# A minibinder against a bifunctional enoyl-CoA hydratase/phosphate acetyltransferase

The starting design was a 71-residue minibinder modelled against a bifunctional enoyl-CoA hydratase/phosphate acetyltransferase from Comamonadaceae, possibly a single domain of that protein. All structures and outcomes described here are unverified predictions from a structural model, not measurements.

Target sequence: MADFEAAALAPVGPGYRFSRSHTFDEAQVRAFALAAGDENPLHHDAAFARGTRFGGLIASATHTTSLLMGLTASHFATKGKVLGMNFSVDLLRPVRASETVLIEWGVTSMAAHSKGGCVLELQGAIKSADDRTSVLAQGTVLFTPAS

Starting binder sequence: SFSITIEFSTKEEFRAALEVIAERFGPEVAAAVYAFFSGSFDDDDDDDGTPRSVTFRFRDDDYADAFLLNR

A model of the two together, with the target as the first chain:
């Protein structure tokens, strides 16, 4: 009889989750936009941004996306070999420059790969403190655990 | 709302995709894409043949318009 608890303890199988808190501030948001060559005043000029429907300075969409991809890469780097196959994001709403967010990923499925390792399907999100989702993501990776 | 998908299957296509991503979205996004996908193009992955993709979807028109300003 298979032990359900032992299956739930599989290192990276379905139900496995990882996350990281991140606090945005105006200096970070401006620096990221500057490096990207993005002159949009929504990322630079707080007074301008307050006058918009966004109500204040917002992080660029590429800033939030980079944090999601970076968490996947850094998390699995210590656990084995990871080969990215697909990544997608749905950008639902902006993140304010003053927000602390939770960046999270979960494994939704796992299948053996014919050449070794396993294919993991991942669902990710960036959530504000009020638990609203600003970014929804999906990824597919080939993972080979370290011995 | 709008959607951008960039596909690549080979190491050469991956390098070209990174140039497009860096131009459209900036060097930090290109670096994150590189970190996510680069292992797929190391060593003996030349017989995989599986297309890889990155997709960005904006689901709010005002946010999409804000993203596109001066890009």
């Amino acid at each position: 009889m298979a032990d359900f608890e032992a299956a739930a303890l599989a290192p990276v199988g379905p139900g496995y989750r990882f996350s990281r808190s991140h606090t945005f501030d105006e200096a970070q948001v401006r620096a990221f936009a500057l490096a990207a060559g993005d002159e949009n005043p929504l990322h630079h000029d707080a007074a301008f941004a307050r006058g918009t429907r966004f109500g204040g300075l917002i992080a660029s969409a590429t800033h939030t996306t980079s944090l999601l991809m970076g968490l996947t890469a850094s998390h699995f780097a210590t656990k084995g070999k990871v080969l990215g196959m697909n990544f997608s994001v749905d950008l639902l709403r902006p993140v304010r420059a003053s927000e602390t967010v939770l960046i999270e990923w979960g494994v939704t499925s796992m299948a053996a790969h014919s050449k070794g390792g396993c294919v993991l399907e991942l669902q990710g999100a960036i959530k504000s403190a009020d638990d609203r989702t600003s970014v929804l993501a999906q990824g597919t990776v080939l993972f080979t655990p370290a011995s | 709302s709008f959607s951008i998908t960039i596909e690549f299957s080979t190491k050469e296509e991956f390098r070209a995709a990174l140039e497009v991503i860096a131009e459209r979205f900036g060097p930090e996004v290109a670096a994150a894409v590189y970190a996510f996908f680069s292992g797929s193009f190391d060593d003996d992955d030349d017989d995989d043949g599986t297309p890889r993709s990155v997709t960005f979807r904006f689901r709010d028109d005002d946010y999409a318009d804000a993203f596109l300003l001066n890009r």

The binder's second strand paired with the target strand running from M85 to L91, extending the sheet through backbone hydrogen bonds. Its second helix lay across target T62, S66 and M69, and its third helix sat near target R53, A61 and P94. Each mutant was made from, and compared with, the best design up to that point, called the parent.

## 1. Binder position 63

Introduced into this binder, Y to E at position 63 was a predicted setback for binding. The tyrosine, in the third helix, had rested against target A61, L91, R93 and P94. Glutamate only grazed this patch, and binder F58 and R59 also lost packing. A short, charged side chain was probably a poor replacement for a broad ring on this largely nonpolar surface.

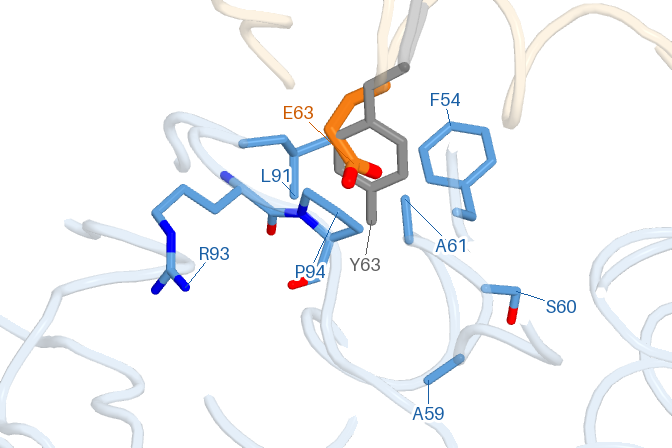
Y to E at position 63 near target A61, L91, R93 and P94, with the old side chain gray, the new one orange and target residues blue. These views use one predicted model apiece and draw its polar contacts as dashes; the text counts only contacts that most of the models share.

## 2. Binder positions 32, 52, 54 and 57

The read on A to S at position 32, R to N at 52, V to A at 54 and R to L at 57: probably a large loss in predicted affinity. The mutant could not be placed reliably on the target. In the parent, binder A32 had touched target S66 and M69, and binder R57 had formed a salt bridge with target D90. Leucine cannot make that bridge, but no single substitution could be blamed.

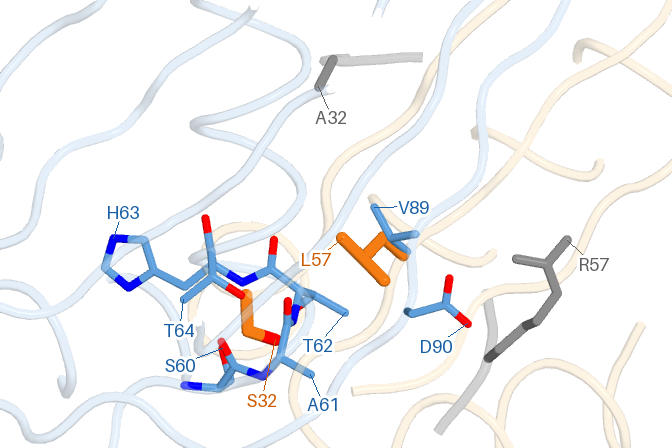
R to L at position 57 and A to S at 32, laid onto the parent's pose, with target A61, T62, V89 and D90.

## 3. Binder positions 36, 40, 59 and 62

F to Y at position 36, S to Q at 40, R to S at 59 and D to R at 62 together gave what was likely a poorer binder than the parent in the model. Its docking was again uncertain. Tyrosine added a hydroxyl to a ring that had nestled among target M69, F87 and V141, while arginine replaced the acidic partner of target R53 with a like charge. Either might have contributed.

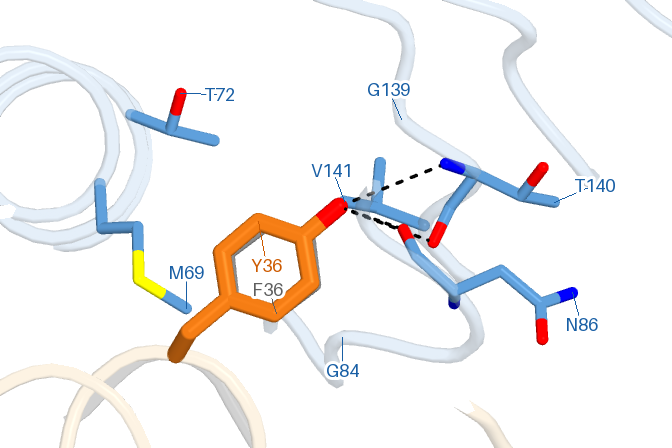
F to Y at position 36 with target M69, T72, G84, N86 and V141.

## 4. Binder position 58

Introducing F to M at position 58 set predicted binding back. From the second strand, phenylalanine had reached both target A61 and L91, whereas methionine kept only L91. Binder Y63 also lost its contact with target A61. The rigid ring may have both filled this space and supported its neighbours, which a flexible chain did less well.

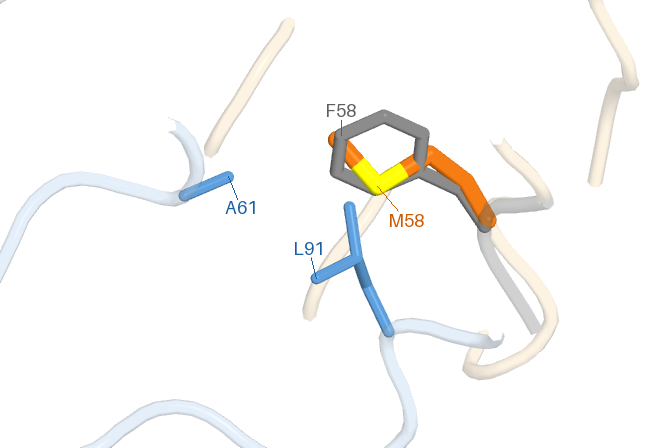
F to M at position 58 with target A61 and L91.

## 5. Binder positions 35, 56, 58 and 70

For A to L at position 35, F to I at 56, F to E at 58 and N to P at 70, the prediction was a probable loss in affinity. No dependable binding arrangement emerged. Binder positions 35 and 70 had been peripheral, but F56 had packed against target T65 and V89. Removing that ring while putting a charge at nonpolar position 58 was a plausible, though unisolated, cause.

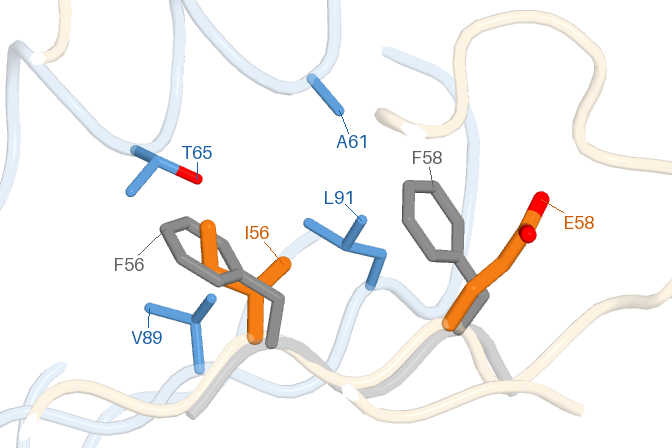
F to I at position 56 and F to E at 58 with target A61, T65, V89 and L91.

## 6. Binder position 54

V to L at position 54 made a likely better binder than the parent, as modelled. Valine, on the second strand, had scarcely reached target F87. Leucine packed against both F87 and M69, and binder F56 gained contact with target L91. The extra length apparently filled a hydrophobic gap between the target's strand and helix. This mutant became the parent.

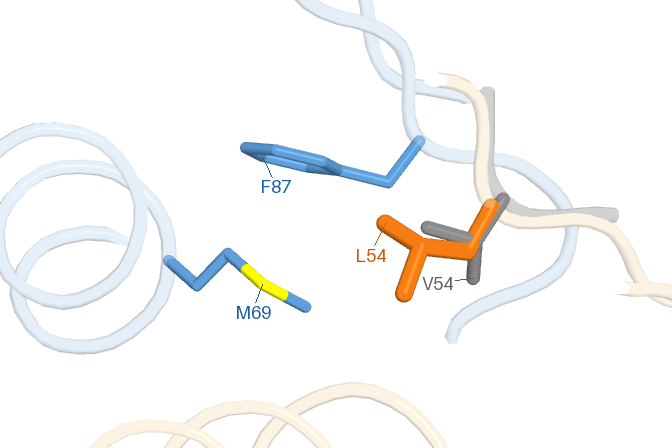
V to L at position 54 with target M69 and F87.

## 7. Binder position 29

Introduced into the new parent, V to F at position 29 was a predicted improvement for binding. Valine, in the second helix, had touched target F32 and T62. Phenylalanine gave up F32 but spread across T62, T65 and S66, while binder F56 gained target T62 and binder F67 gained target A61. The small side chains on this target helix probably left room for a flat ring. The substitution was carried forward.

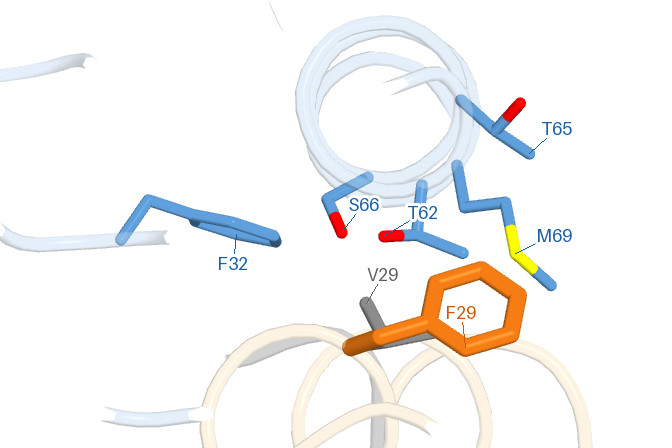
V to F at position 29 with target F32, T62, T65 and S66.

## 8. Binder position 56

The read on F to Y at position 56: probably no real difference in predicted affinity. Tyrosine kept the packing with target T65, V89 and L91 and added a hydrogen bond to T65. However, it lost target T62, and binder F29 lost target T65 and S66. The new bond may simply have been offset by poorer packing, and the parent was retained.

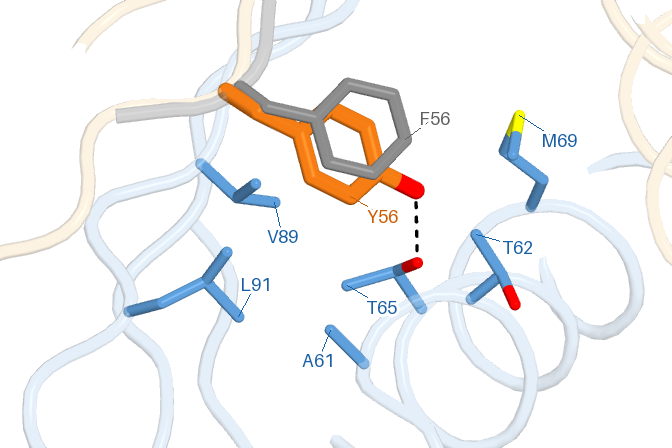
F to Y at position 56 with target T62, T65, V89 and L91.

## 9. Binder position 39

G to P at position 39 left the mutant likely on par with the parent in predicted binding. Glycine, late in the second helix, had only brushed target V82 and L83, and proline packed against L83. This peripheral contact was perhaps too small to matter, or was balanced by proline's poor fit in a helix. It was not kept.

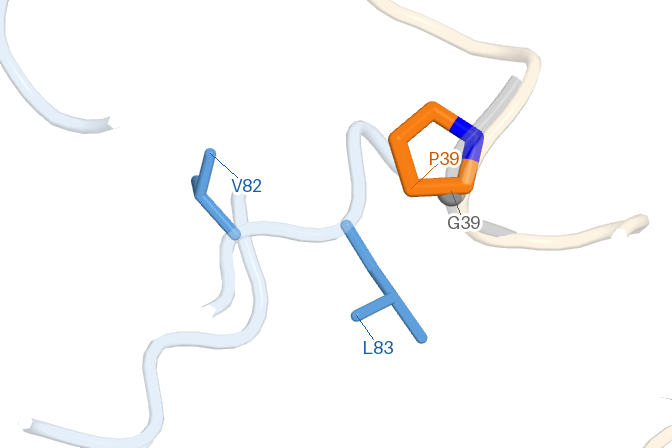
G to P at position 39 with target V82 and L83.

## 10. Binder positions 25, 28, 35 and 67

Introduced together, F to N at position 25, E to Y at 28, A to V at 35 and F to V at 67 were a large predicted setback for binding. The new tyrosine reached target A35 as well as F32, and binder V35 met target A73. But the smaller residues at 25 and 67 largely let go of target T62 and A61, respectively, and binder F29, F37 and F56 each lost some packing. The loss of aromatic cover over the target helix may have outweighed the gains at the rim.

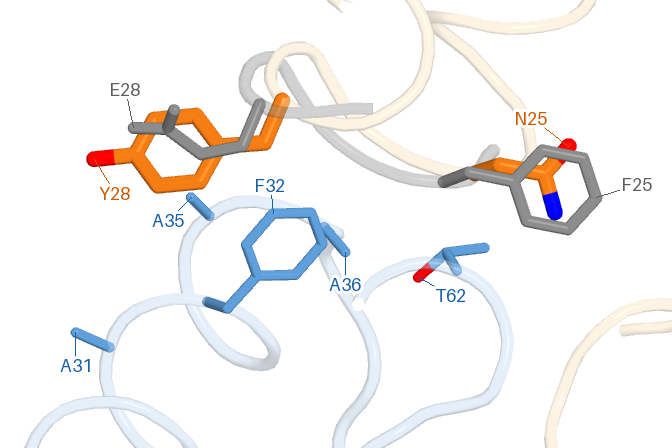
E to Y at position 28 and F to N at 25 with target F32, A35, A36 and T62.

## 11. Binder position 57

For R to W at position 57, the prediction was a probable large loss in affinity. Tryptophan preserved the backbone pairing with target V89 and L91 and still lay against D90. It lost arginine's salt bridge to D90 and hydrogen bond to target S88, and binder R59 lost packing too. This polar face of the target strand evidently needed charge and hydrogen bonding more than bulk.

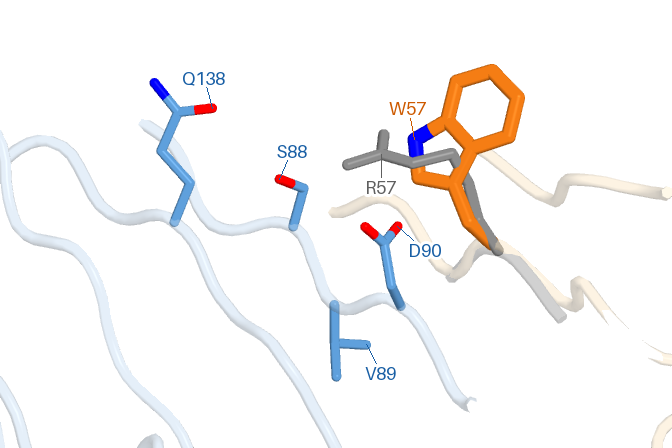
R to W at position 57 with target S88, V89 and D90.

## 12. Binder positions 25, 46, 56 and 59

F to Y at position 25, D to F at 46, F to M at 56 and R to K at 59 gave a likely better binder than the parent in the model. Binder Y25 stayed on target T62. In the binder's loop, F46 traded a salt bridge with target K81 for hydrophobic packing on L83 and L142. Binder M56 exchanged target T65 for A61, and K59 kept its backbone bond to target L91 but lacked arginine's salt bridge to D90. The new hydrophobic patch was a plausible source of the gain, although no substitution was tested alone. All four were carried forward.

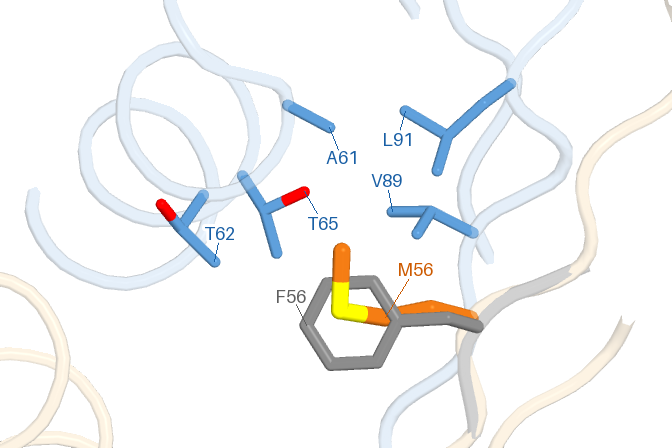
F to M at position 56 with target A61, T62, T65, V89 and L91.

## 13. Binder position 63

Introduced into this parent, Y to K at position 63 was a setback for predicted binding. Lysine gave up the ring's packing on target A61, L91, R93 and P94, and the salt bridge between binder D60 and target R53 disappeared. New contacts elsewhere, including with target K81 and V82, did not compensate. Since glutamate had also fared poorly, the missing ring probably mattered more than the sign of the charge.

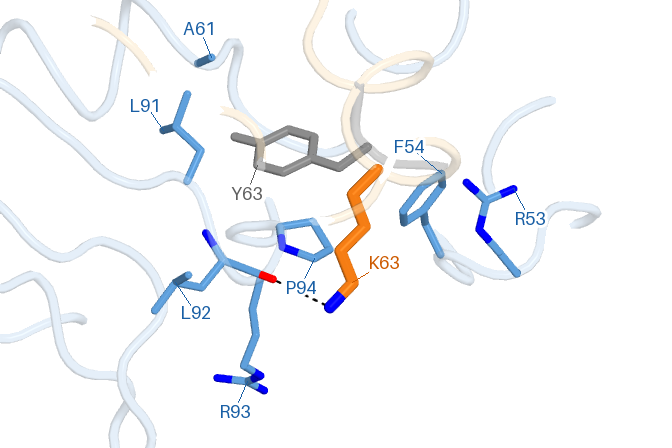
Y to K at position 63 with target R53, A61, L91, R93 and P94.

## 14. Binder position 66

The read on A to V at position 66: probably little change in predicted affinity. Valine, in the third helix, kept the backbone hydrogen bond to target N40 and added packing on L42, F54 and I58, while binder L69 slipped off target N40. The contacts did not clearly explain why the added packing brought no gain. Alanine stayed.

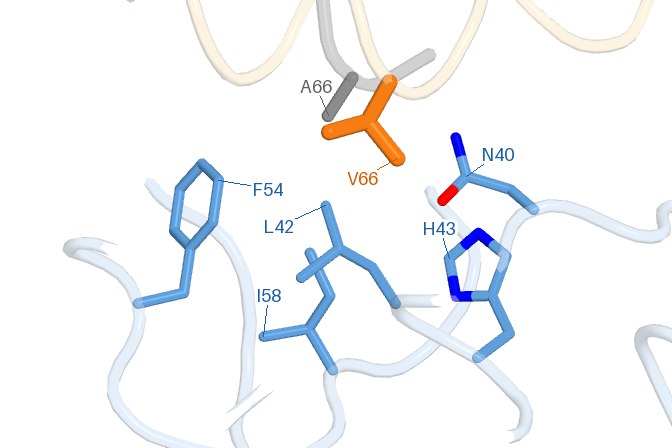
A to V at position 66 with target N40, L42, F54 and I58.

## 15. Binder position 52

R to L at position 52 was computed to bind about as well as the parent. Both side chains, near the start of the second strand, leaned on target M85. That contact probably needed only an aliphatic stretch, which either residue could supply. The substitution was not adopted.

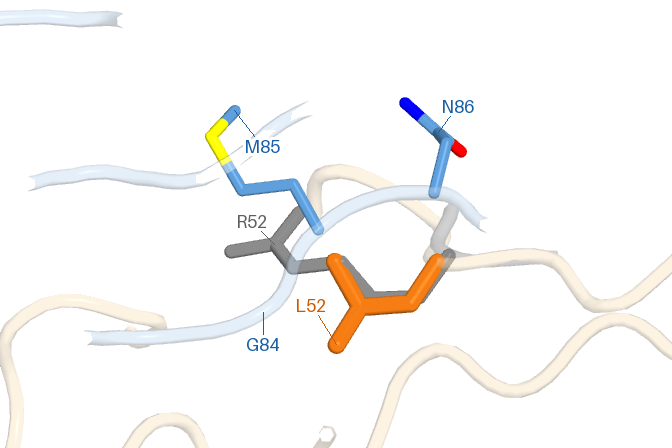
R to L at position 52 with target G84, M85 and N86.

## 16. Binder positions 51, 55, 62 and 70

Introduced together, P to A at position 51, T to D at 55, D to S at 62 and N to E at 70 were a neutral change for predicted binding. Binder positions 51 and 70 had hardly engaged the target, and D55 kept the backbone bonds to target F87 and V89. The salt bridges from binder positions 60 and 62 to target R53 both vanished, suggesting that they were dispensable in this combination. The parent was unchanged.

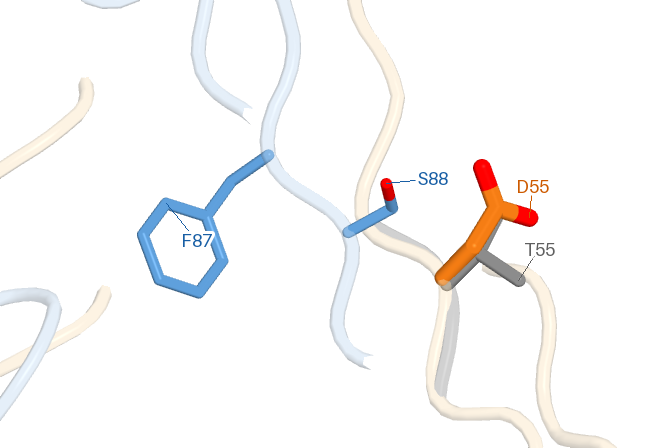
T to D at position 55 with target F87 and S88.

## 17. Binder positions 36, 37, 58 and 59

For F to L at position 36, F to V at 37, F to Q at 58 and K to R at 59, the prediction was a probable steep loss in affinity. Binder L36 no longer reached target T72, N86 or V141. Binder V37 lost the ring's packing on target M69 and the G84 to F87 stretch, and Q58 only skimmed target L91. The binder shifted on the target, despite R59 regaining its salt bridge with target D90. Removing these rings together probably hollowed out the interface core.

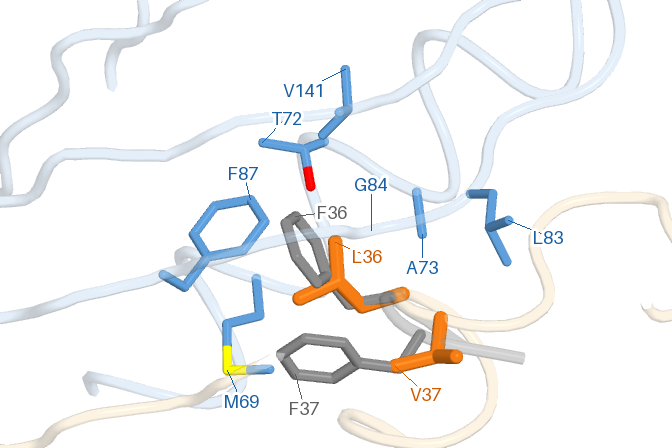
F to L at position 36 and F to V at 37 with target M69, T72, G84, F87 and V141.

## 18. Binder positions 29, 46, 59 and 69

F to V at position 29, F to D at 46, K to R at 59 and L to A at 69 made a likely much poorer binder than the parent, as modelled. Binder V29 had no stable target contact, and binder Y25 lost target T62. Binder D46 kept target L83 but lost L142, and A69 all but left target N40. Restored salt bridges to target K81 and D90 did not rescue the mutant. The result fitted the earlier benefit of F29, without separating its share.

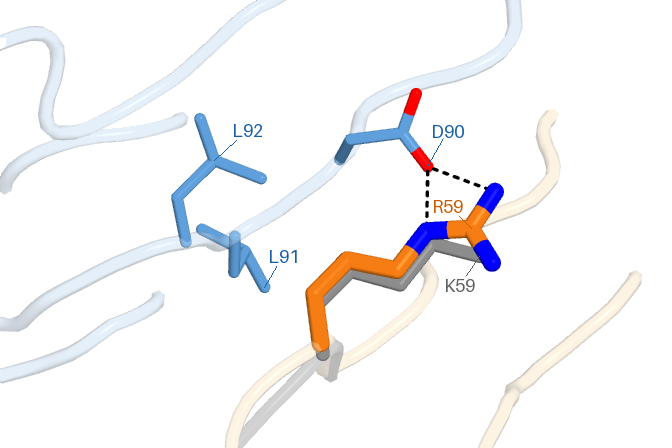
K to R at position 59 with target D90, L91 and L92.

## 19. Binder positions 25, 52, 54 and 69

Introduced together, Y to F at position 25, R to K at 52, L to V at 54 and L to A at 69 were predicted to be neutral for binding. Binder F25 and K52 still met target T62 and M85, respectively, while A69 only brushed target N40. Binder V54 touched target M69 instead of F87. Leucine's earlier advantage may therefore have depended on its surroundings, or been masked by the other substitutions. None was kept.

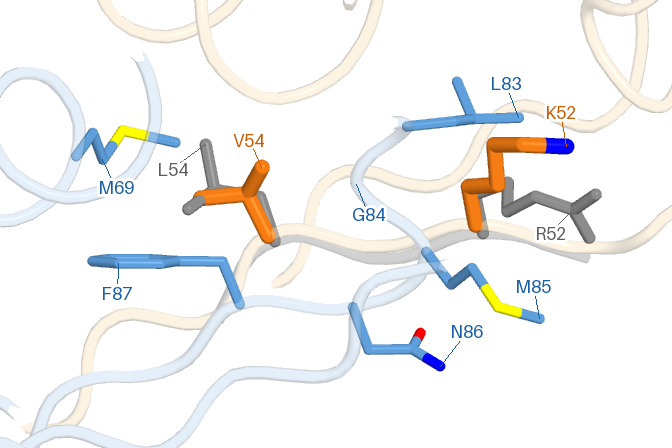
R to K at position 52 and L to V at 54 with target M69, M85 and F87.

## The final design and what the target wanted

The best design overall was mutant 12, with a confidently modelled interface and far better predicted binding than the start. It combined V to L at position 54 and V to F at 29 with F to Y at 25, D to F at 46, F to M at 56 and R to K at 59.

Final binder sequence: SFSITIEFSTKEEFRAALEVIAERYGPEFAAAVYAFFSGSFDDDDFDDGTPRSLTMRFKDDDYADAFLLNR

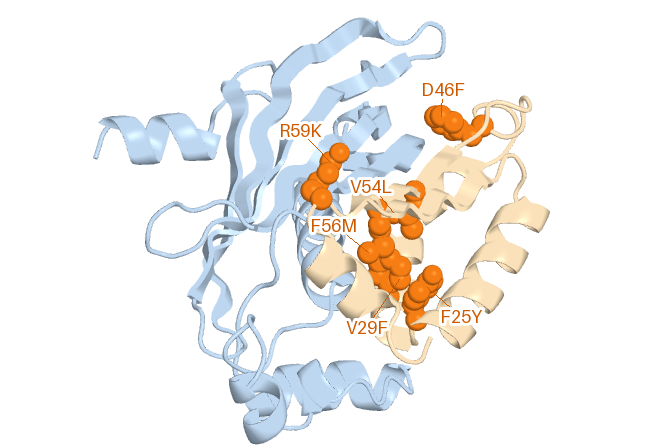
The whole final complex, with the target pale blue, the binder pale orange and side chains that differ from the start as orange spheres.

The predictions favored a binder strand paired with target M85 to L91, backed by large hydrophobic side chains. Single substitutions supported phenylalanine at binder position 29 over target T62 and T65, phenylalanine at 58 and tyrosine at 63 around target A61 and L91, and, less consistently, leucine at 54 by target F87. Arginine at binder position 57, facing target S88 and D90, was the best-supported polar contact.

Evidence from combined substitutions also favored keeping binder F36 and F37 against target M69 and the adjacent strand, a ring at position 25, and F46 on target L83 and L142. Binder position 56 accepted phenylalanine, tyrosine or methionine, and positions 39, 52, 55 and 66 tolerated some change. The predictions argued against shrinking the core rings, placing a charge at position 63, replacing the arginine at 57 with a hydrophobic residue, or relying on peripheral salt bridges to make up for lost packing.